User: The target here is a carboxypeptidase regulatory-like domain-containing protein from Planctomycetia, and the binder is a nanobody. Both sequences are below, with residues numbered sequentially along each chain.
Target: MLAVGCGPKRDPNLPPTAPASGQVMYNGKPIDHGAVTLHPVGEGNPAVGALDENGKFTLSTYSRGDGAVLGPHKVTIDIPPPLDGIAAGEVLRVPRAYTDPATSPLSVEITADGRNDLQLVVEDP
Starting nanobody: QVQLQESGGGLVQAGGSLRLSCAASGNIYSNLAMGWYRQAPGKEREFVAGISWGGSTKYADSVKGRFTISRDNAKNTVYLQMNSLKPEDTAVYYCAVGAFDDFDNPRAVLYWGQGTQVTVSS
How does the starting design sit on the target?

Reply: First, a caution: the structures and the outcomes are all computed, and nobody has measured binding. In the starting model, CDR3 does most of the work. Binder Phe100 packs on target Ser60, Tyr62, Ser63 and Arg64, while binder Asp101 and Asp102 both form salt bridges with target Arg64. Leu110 lies on a mostly nonpolar patch of Ala35, Val48, Gly49 and Ala50, and Tyr111 hydrogen-bonds to Thr37. Arg107 reaches the backbone of Asp32. In CDR1, Asn31 hydrogen-bonds to the backbone of Tyr62. From the framework, Trp112 packs on Pro80 and Leu83, while Gln1 and Gln39 bond to the backbones of Thr99 and Asp84. This is the first running best.

User: Take S30T + F100W, one replacement in CDR1 and one in CDR3. What is the effect?

Reply: This mutant is predicted to bind more weakly, so the start remains the running best. Ser30 only grazes target Asn45, but Phe100 packs across Ser60, Tyr62, Ser63 and Arg64. The mutant's placement is too uncertain for its new contacts to be read. Tryptophan's larger ring system may not fit where phenylalanine does, though the two replacements are not separated.

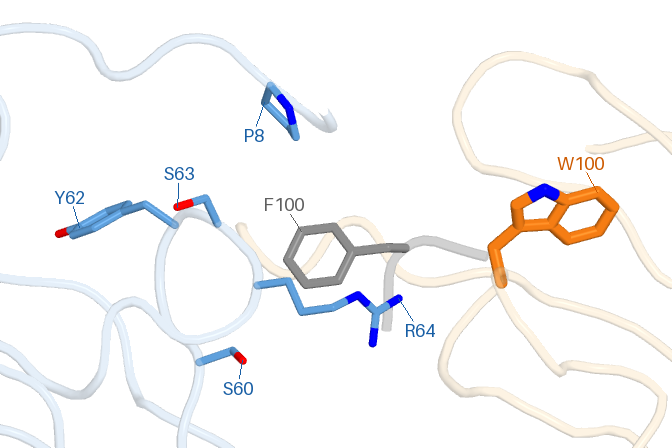
F100W beside target Ser60, Tyr62, Ser63 and Arg64, with the old side chain gray, the new one orange and the target's residues blue. In every panel, a dashed line is a polar contact in that particular model; the text follows the consensus of the predictions, so the two can differ.

User: And F100V + P106L + L110Y, all in CDR3?

Reply: Predicted affinity falls, and the start is kept. Phe100 and Leu110 both give up established packing, the latter against Ala35, Val48, Gly49 and Ala50; Pro106 only brushes Leu83. No reliable arrangement emerges for the mutant. One possible reason is that valine is too small to replace phenylalanine's broad aromatic surface, but the trio cannot be untangled.

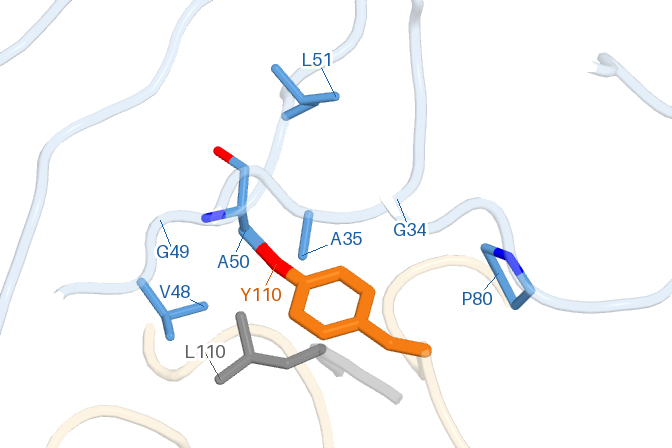
L110Y beside target Ala35, Val48, Gly49 and Ala50.

User: What about N31A + D102Y, in CDR1 and CDR3?

Reply: The pair is predicted to be strongly beneficial and becomes the running best. The binder shifts on the target. Asn31 had bonded to the backbone of Tyr62; Ala31 instead packs on Val48 and Thr61 and shares a backbone-to-backbone hydrogen bond with Thr61. Position 102 trades its salt bridge with Arg64 for packing on Ala50. Nearby, Tyr29 now packs on Thr37, Leu32 packs on Val48, and Ser30 bonds to Asn45. Some contacts go: Gln39 loses its bond to Asp84, and Leu110 leaves Val48 and Gly49. Small, nonpolar alanine probably suits the ground beside Val48, but the gain belongs to the pair.

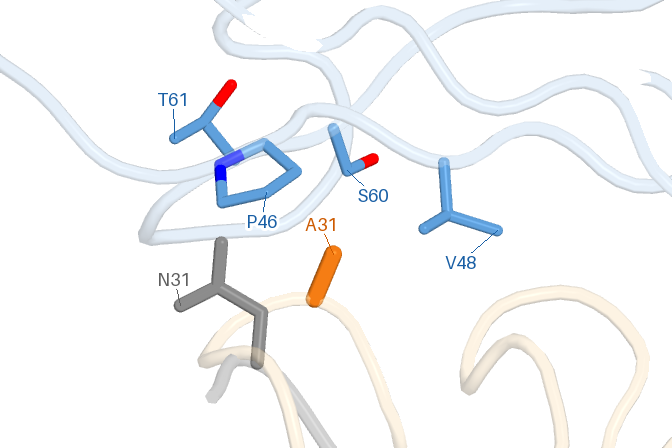
N31A beside target Pro46, Val48, Ser60 and Thr61, with the old binder laid onto the new pose.

User: From that mutant, how does S30N + A31R in CDR1 do?

Reply: It is computed to be highly unfavorable, so Ser30 and Ala31 stay. Ser30 currently hydrogen-bonds to Asn45 and to the backbone of Thr61, and Ala31 packs on Val48 and Thr61. With both replaced, the model cannot settle the binder on the site. A long, charged arginine is probably a poor exchange for alanine next to Val48.

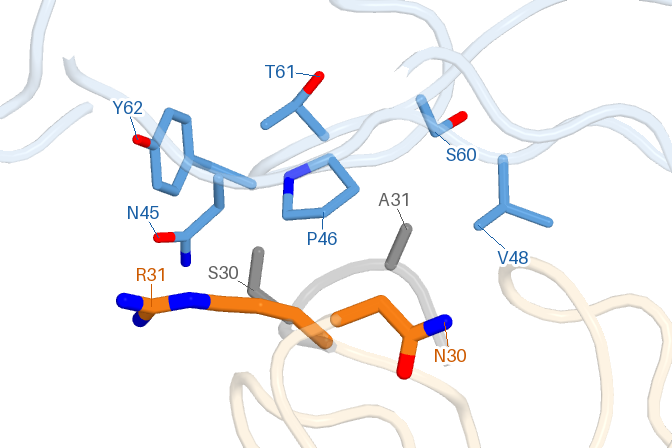
S30N and A31R beside target Asn45, Val48, Thr61 and Tyr62.

User: Then A31E + Y102V + P106F, spanning CDR1 and CDR3?

Reply: The predicted effect is strongly negative, and the running best is unchanged. Ala31's packing on Val48 and Thr61 and Tyr102's packing on Ala50 are both put at stake, while Pro106 has only a light touch on Leu83. The mutant's own contacts are unresolved. Glutamate's charge is likely unwelcome beside nonpolar Val48, though the other two replacements may contribute.

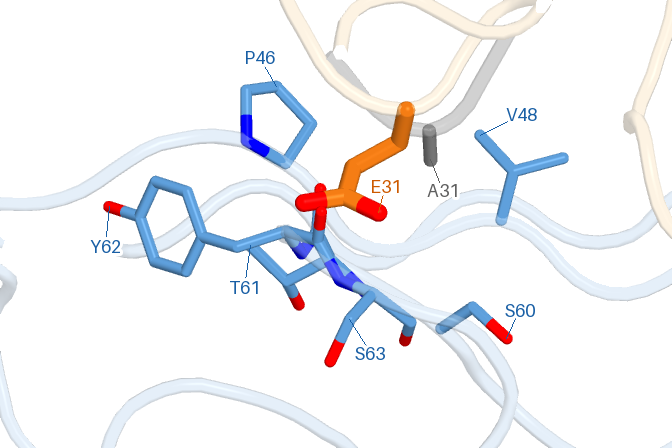
A31E beside target Pro46, Val48, Thr61 and Tyr62.

User: Does A31N + F100L, which restores the starting asparagine at 31, change the picture?

Reply: This mutant is predicted to bind far more weakly and is not carried forward. In the running best, Phe100 packs on Ser63 and Arg64, and Ala31 holds Val48 and Thr61. Neither new side chain can be placed with confidence. Polar asparagine may suit Val48 less well than alanine does, but F100L changes a second contact at the same time.

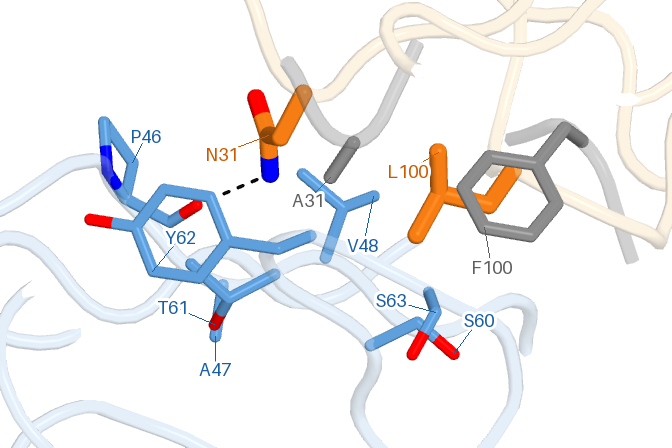
A31N and F100L beside target Val48, Thr61, Tyr62 and Ser63.

User: How about S30D + V109D, placing an aspartate in each of CDR1 and CDR3?

Reply: Predicted affinity falls sharply, so neither aspartate is kept. Ser30 has its two hydrogen bonds, to Asn45 and to the backbone of Thr61; Val109 lies lightly against Pro80. The mutant's binding arrangement is unclear. A charged group near Pro80 is probably less at home than valine, though the share of each replacement is unknown.

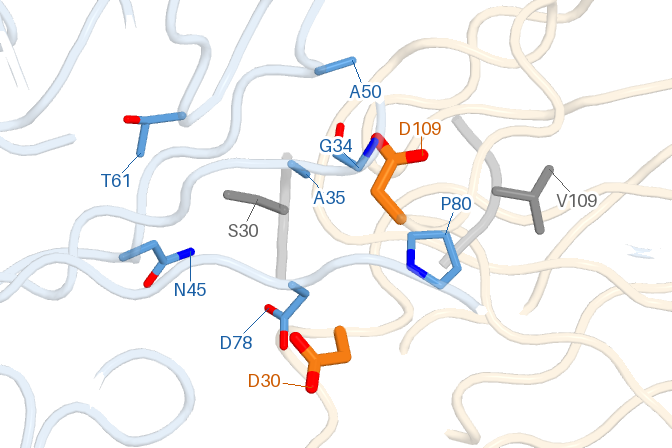
S30D and V109D beside target Asn45, Thr61 and Pro80.

User: What of Y29F + L32F + R107I?

Reply: It is predicted to be severely deleterious, and the running best stands. Phe32 still packs on Val48, as Leu32 did. Phe29, however, keeps no steady contact where Tyr29 packed on Thr37 and Pro46, and Ile107 loses Arg107's light contact with Asp32, His33 and Gly34. Isoleucine also removes a positive charge near the negative Asp32, which may matter.

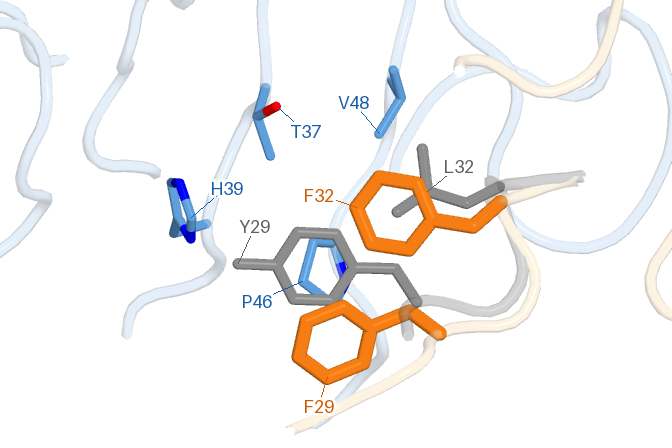
Y29F and L32F beside target Thr37, His39, Pro46 and Val48.

User: And S30I + R107D?

Reply: The combination is computed to be very unfavorable; Ser30 and Arg107 remain. Ile30 merely skims Asn45 and Thr61, without serine's hydrogen bonds. Asp107 holds nothing steadily. Ala31 also loses its backbone bond to Thr61, and Tyr102 its packing on Ala50. Aspartate brings a second negative charge toward target Asp32, so repulsion is a plausible contributor.

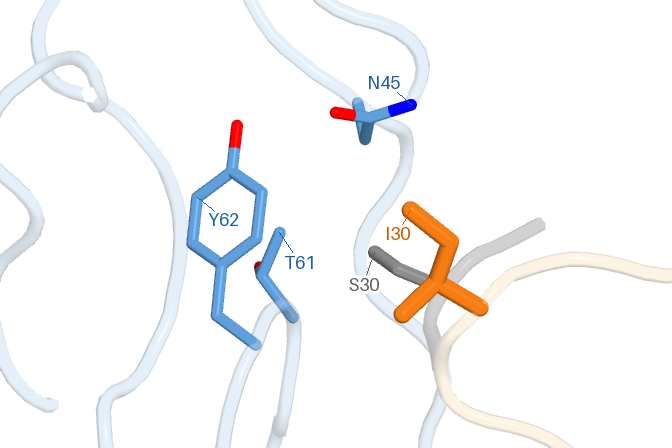
S30I beside target Asn45, Thr61 and Tyr62.

User: Consider Y29G + F100Y + D101Q next.

Reply: A large drop in affinity is predicted, and none of the three is adopted. They touch Tyr29's packing on Thr37 and Pro46, Phe100's on Ser63 and Arg64, and Asp101's on Arg64. What replaces those contacts cannot be read reliably. Glycine has no side chain with which to cover Thr37 and Pro46, a likely but not isolated cost.

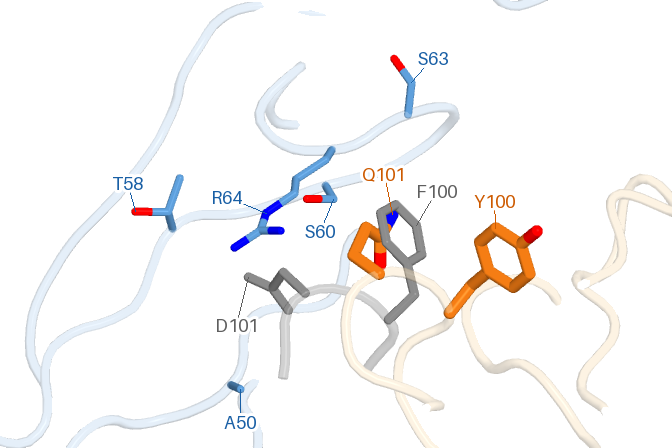
F100Y and D101Q beside target Ser60, Ser63 and Arg64.

User: Would A31M + L110F, with two larger nonpolar side chains, behave differently?

Reply: It is predicted to bind much more weakly, leaving the running best in place. Ala31 sits against Val48 and Thr61, and Leu110 against Gly34 and Ala35. The model finds no dependable placement for the mutant. Since both new side chains remain nonpolar, added size is the likelier difficulty, at one position or both.

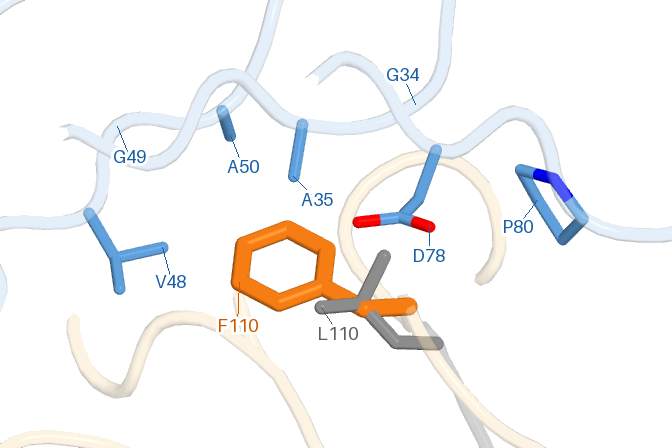
L110F beside target Gly34, Ala35, Val48 and Pro80.

User: What does Y29H + S30R + D101R do?

Reply: The predicted effect is heavily negative, so all three original residues stay. Tyr29 packs on Thr37 and Pro46, Ser30 bonds to Asn45 and the Thr61 backbone, and Asp101 packs on Arg64. None of the replacements has a trustworthy new contact. D101R sets a positive charge against positively charged Arg64, which plausibly repels, though it is only one change of three.

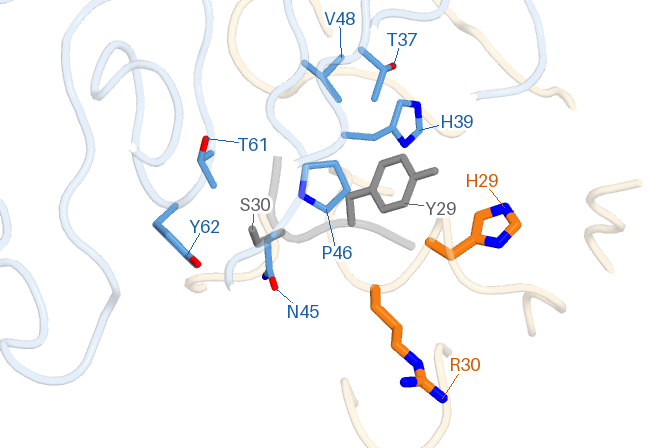
Y29H and S30R beside target Thr37, Asn45, Pro46 and Thr61.

User: Now R107P + V109I + L110P in CDR3?

Reply: This is computed to be strongly unfavorable and is set aside. Arg107 is lightly placed by Asp32, His33 and Gly34, Val109 is near Pro80, and Leu110 packs on Gly34 and Ala35. The mutant's contacts remain undefined. Proline at 107 lacks the positive charge that could favor Asp32, but the effect cannot be pinned on that change alone.

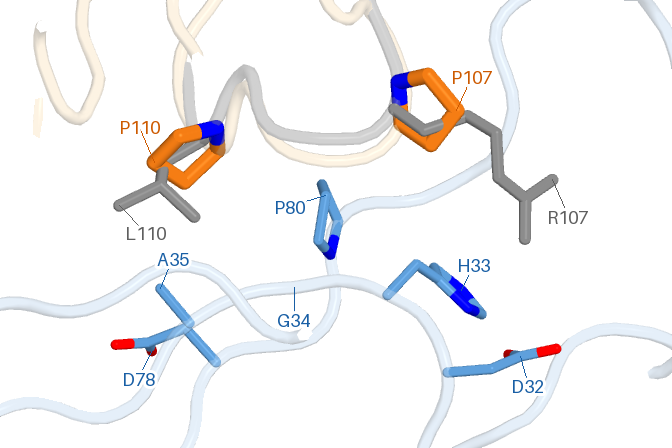
R107P and L110P beside target Asp32, His33, Gly34 and Ala35.

User: How does A31N + L32Y + F100G fare?

Reply: Predicted affinity falls by a wide margin, and the running best does not move. Ala31 and Leu32 both pack on Val48, with Ala31 also on Thr61, while Phe100 covers Ser63 and Arg64. The mutant has no well-defined seat on the target. Glycine leaves no side chain to replace phenylalanine's packing, a probable loss alongside two other changes.

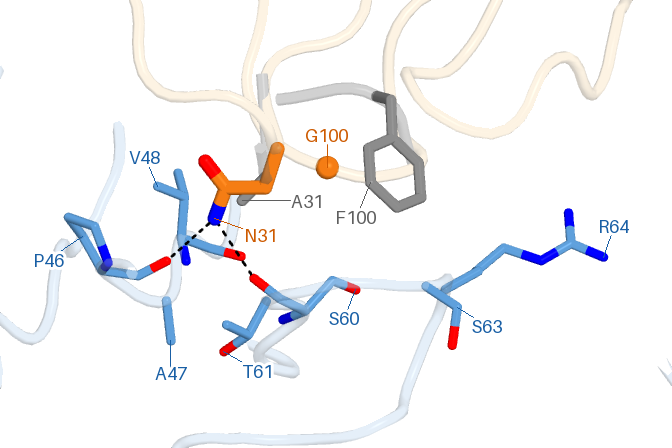
A31N and F100G beside target Val48, Thr61, Ser63 and Arg64.

User: What about Y29F + A99I + R107Y?

Reply: The mutant is predicted to be markedly deleterious and goes no further. Tyr29 packs on Thr37 and Pro46, Ala99 packs on Ala50, and Arg107 lies near Asp32, His33 and Gly34. No firm contacts can be assigned after the changes. Isoleucine may be too bulky where Ala99 meets Ala50, but this is untested on its own.

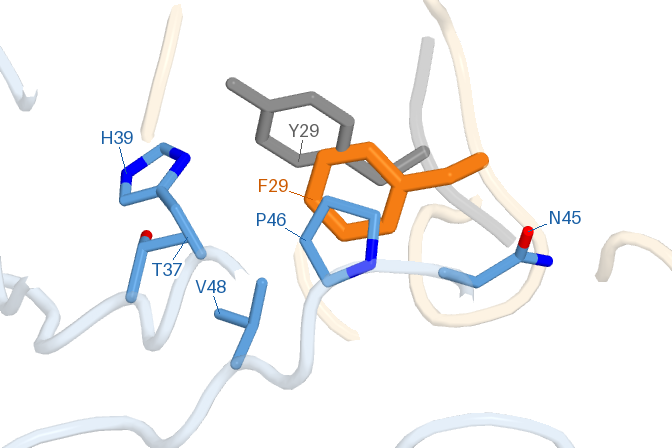
Y29F beside target Thr37, His39, Pro46 and Val48.

User: And A99G + F100L + A108I?

Reply: Much weaker binding is predicted, so the running best is retained. Gly99 loses alanine's packing on Ala50, and Ile108 loses even the faint contact Ala108 had there. Leu100 still packs on Ser63 but no longer on Arg64. Leucine's smaller, nonaromatic side chain probably covers this area less well, though it is not the only loss.

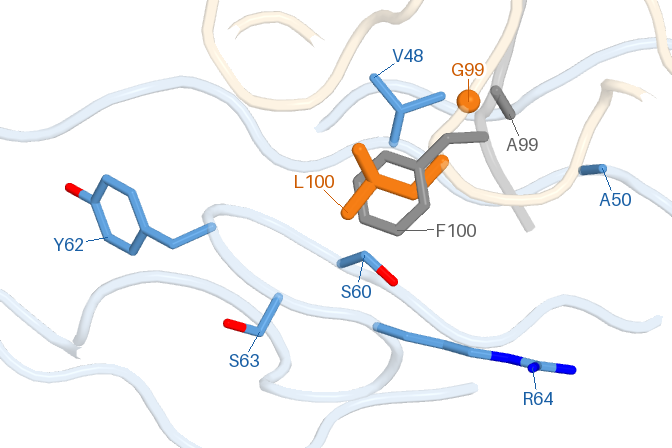
A99G and F100L beside target Ala50, Ser63 and Arg64.

User: Try S30V + W53R + Y102A, one replacement in each CDR.

Reply: It is predicted to bind more tightly, a plain improvement, and becomes the new running best. Val30 gives up serine's hydrogen bonds to Asn45 and the Thr61 backbone but packs on Tyr62. Tyr29 adds packing on His39. There are losses too: Ala102 touches Ala50 only faintly, and Ala31's backbone bond to Thr61 disappears. Position 53 has no steady target contact before or after. Nonpolar packing by Val30 may help, but the contacts do not show which replacement drives the gain.

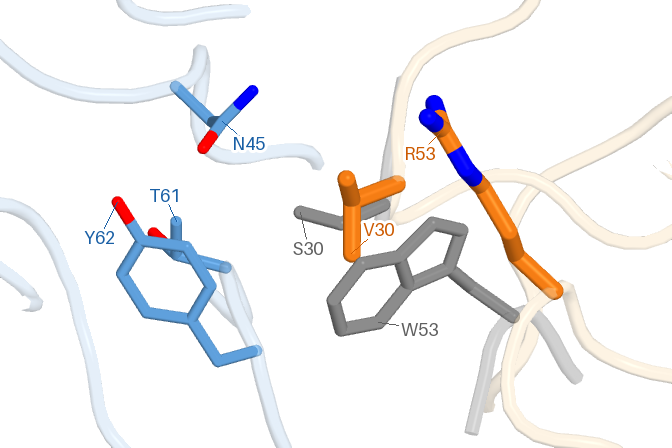
S30V and W53R with target Asn45, Thr61 and Tyr62.

User: From there, what does V30T + L32F + A102L do?

Reply: It is computed to be far less favorable, and the running best is kept. The pose shifts. Thr30 loses the packing on Tyr62, and Leu102 gains no steady contact, while Phe32 still packs on Val48. Arg53 now packs on Asn45, Ala99 packs on Ala50, and Tyr29 bonds to the backbone of Thr99. Against that, Ala31 leaves Thr61 and Asp101 loses a hydrogen bond to Ser60. Threonine's greater polarity may explain the lost packing at 30, but not necessarily the whole decline.

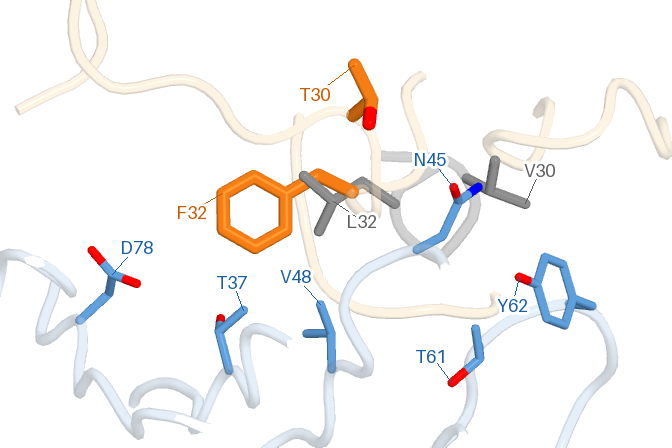
V30T and L32F beside target Val48, Thr61 and Tyr62.

User: Which design comes out on top, and how does it differ from the start?

Reply: The overall best is the mutant that introduced S30V + W53R + Y102A. Relative to the start it carries S30V + N31A + W53R + D102A, and its predicted affinity is far higher. Its modelled interface is only moderately confident.
Final nanobody: QVQLQESGGGLVQAGGSLRLSCAASGNIYVALAMGWYRQAPGKEREFVAGISRGGSTKYADSVKGRFTISRDNAKNTVYLQMNSLKPEDTAVYYCAVGAFDAFDNPRAVLYWGQGTQVTVSS

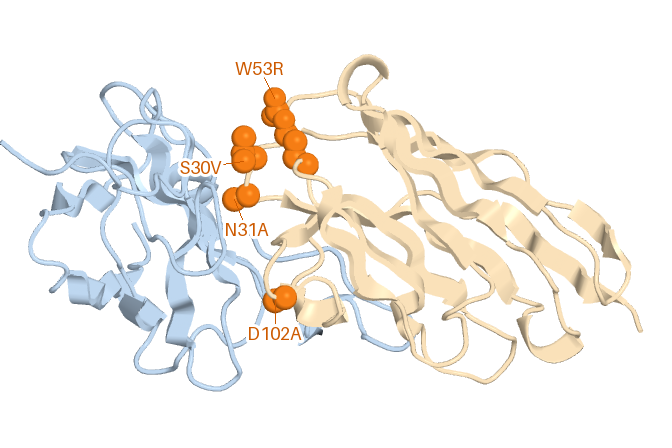
The whole final complex, with the target pale blue, the binder pale orange and the side chains that differ from the start shown as orange spheres.

User: What, then, does this target want from a binder?

Reply: The predictions favor a compact, largely nonpolar CDR1. Tyr29 packs on Thr37, His39 and Pro46, and phenylalanine, glycine and histidine all appear in weaker mutants. At 30, valine packs on Tyr62; serine also serves an earlier running best, so valine is favored rather than required. At 31, small alanine suits Val48 and Thr61, whereas arginine, glutamate, asparagine and methionine accompany large predicted losses. Leu32 is worth keeping on Val48, although phenylalanine holds that contact too.

In CDR3, the predictions favor aromatic Phe100 over Ser60, Tyr62 and Ser63; every replacement tried there comes with weaker predicted binding. Asp101 is best kept acidic near Arg64, and it also bonds to Ser60. Arg107 forms a salt bridge with Asp32 in the final model, so a positive charge makes sense there. Leu110 packs on Ala35, and tyrosine, phenylalanine and proline do not improve on it. Position 102 is less clear: tyrosine and alanine appear in favorable mutants, valine and leucine in unfavorable ones.

So avoid bulk or charge at 31, lost aromatic surface at 100, and reversed charge at 101 or 107. These remain cautious lessons, because every mutant combines replacements and no single one is isolated.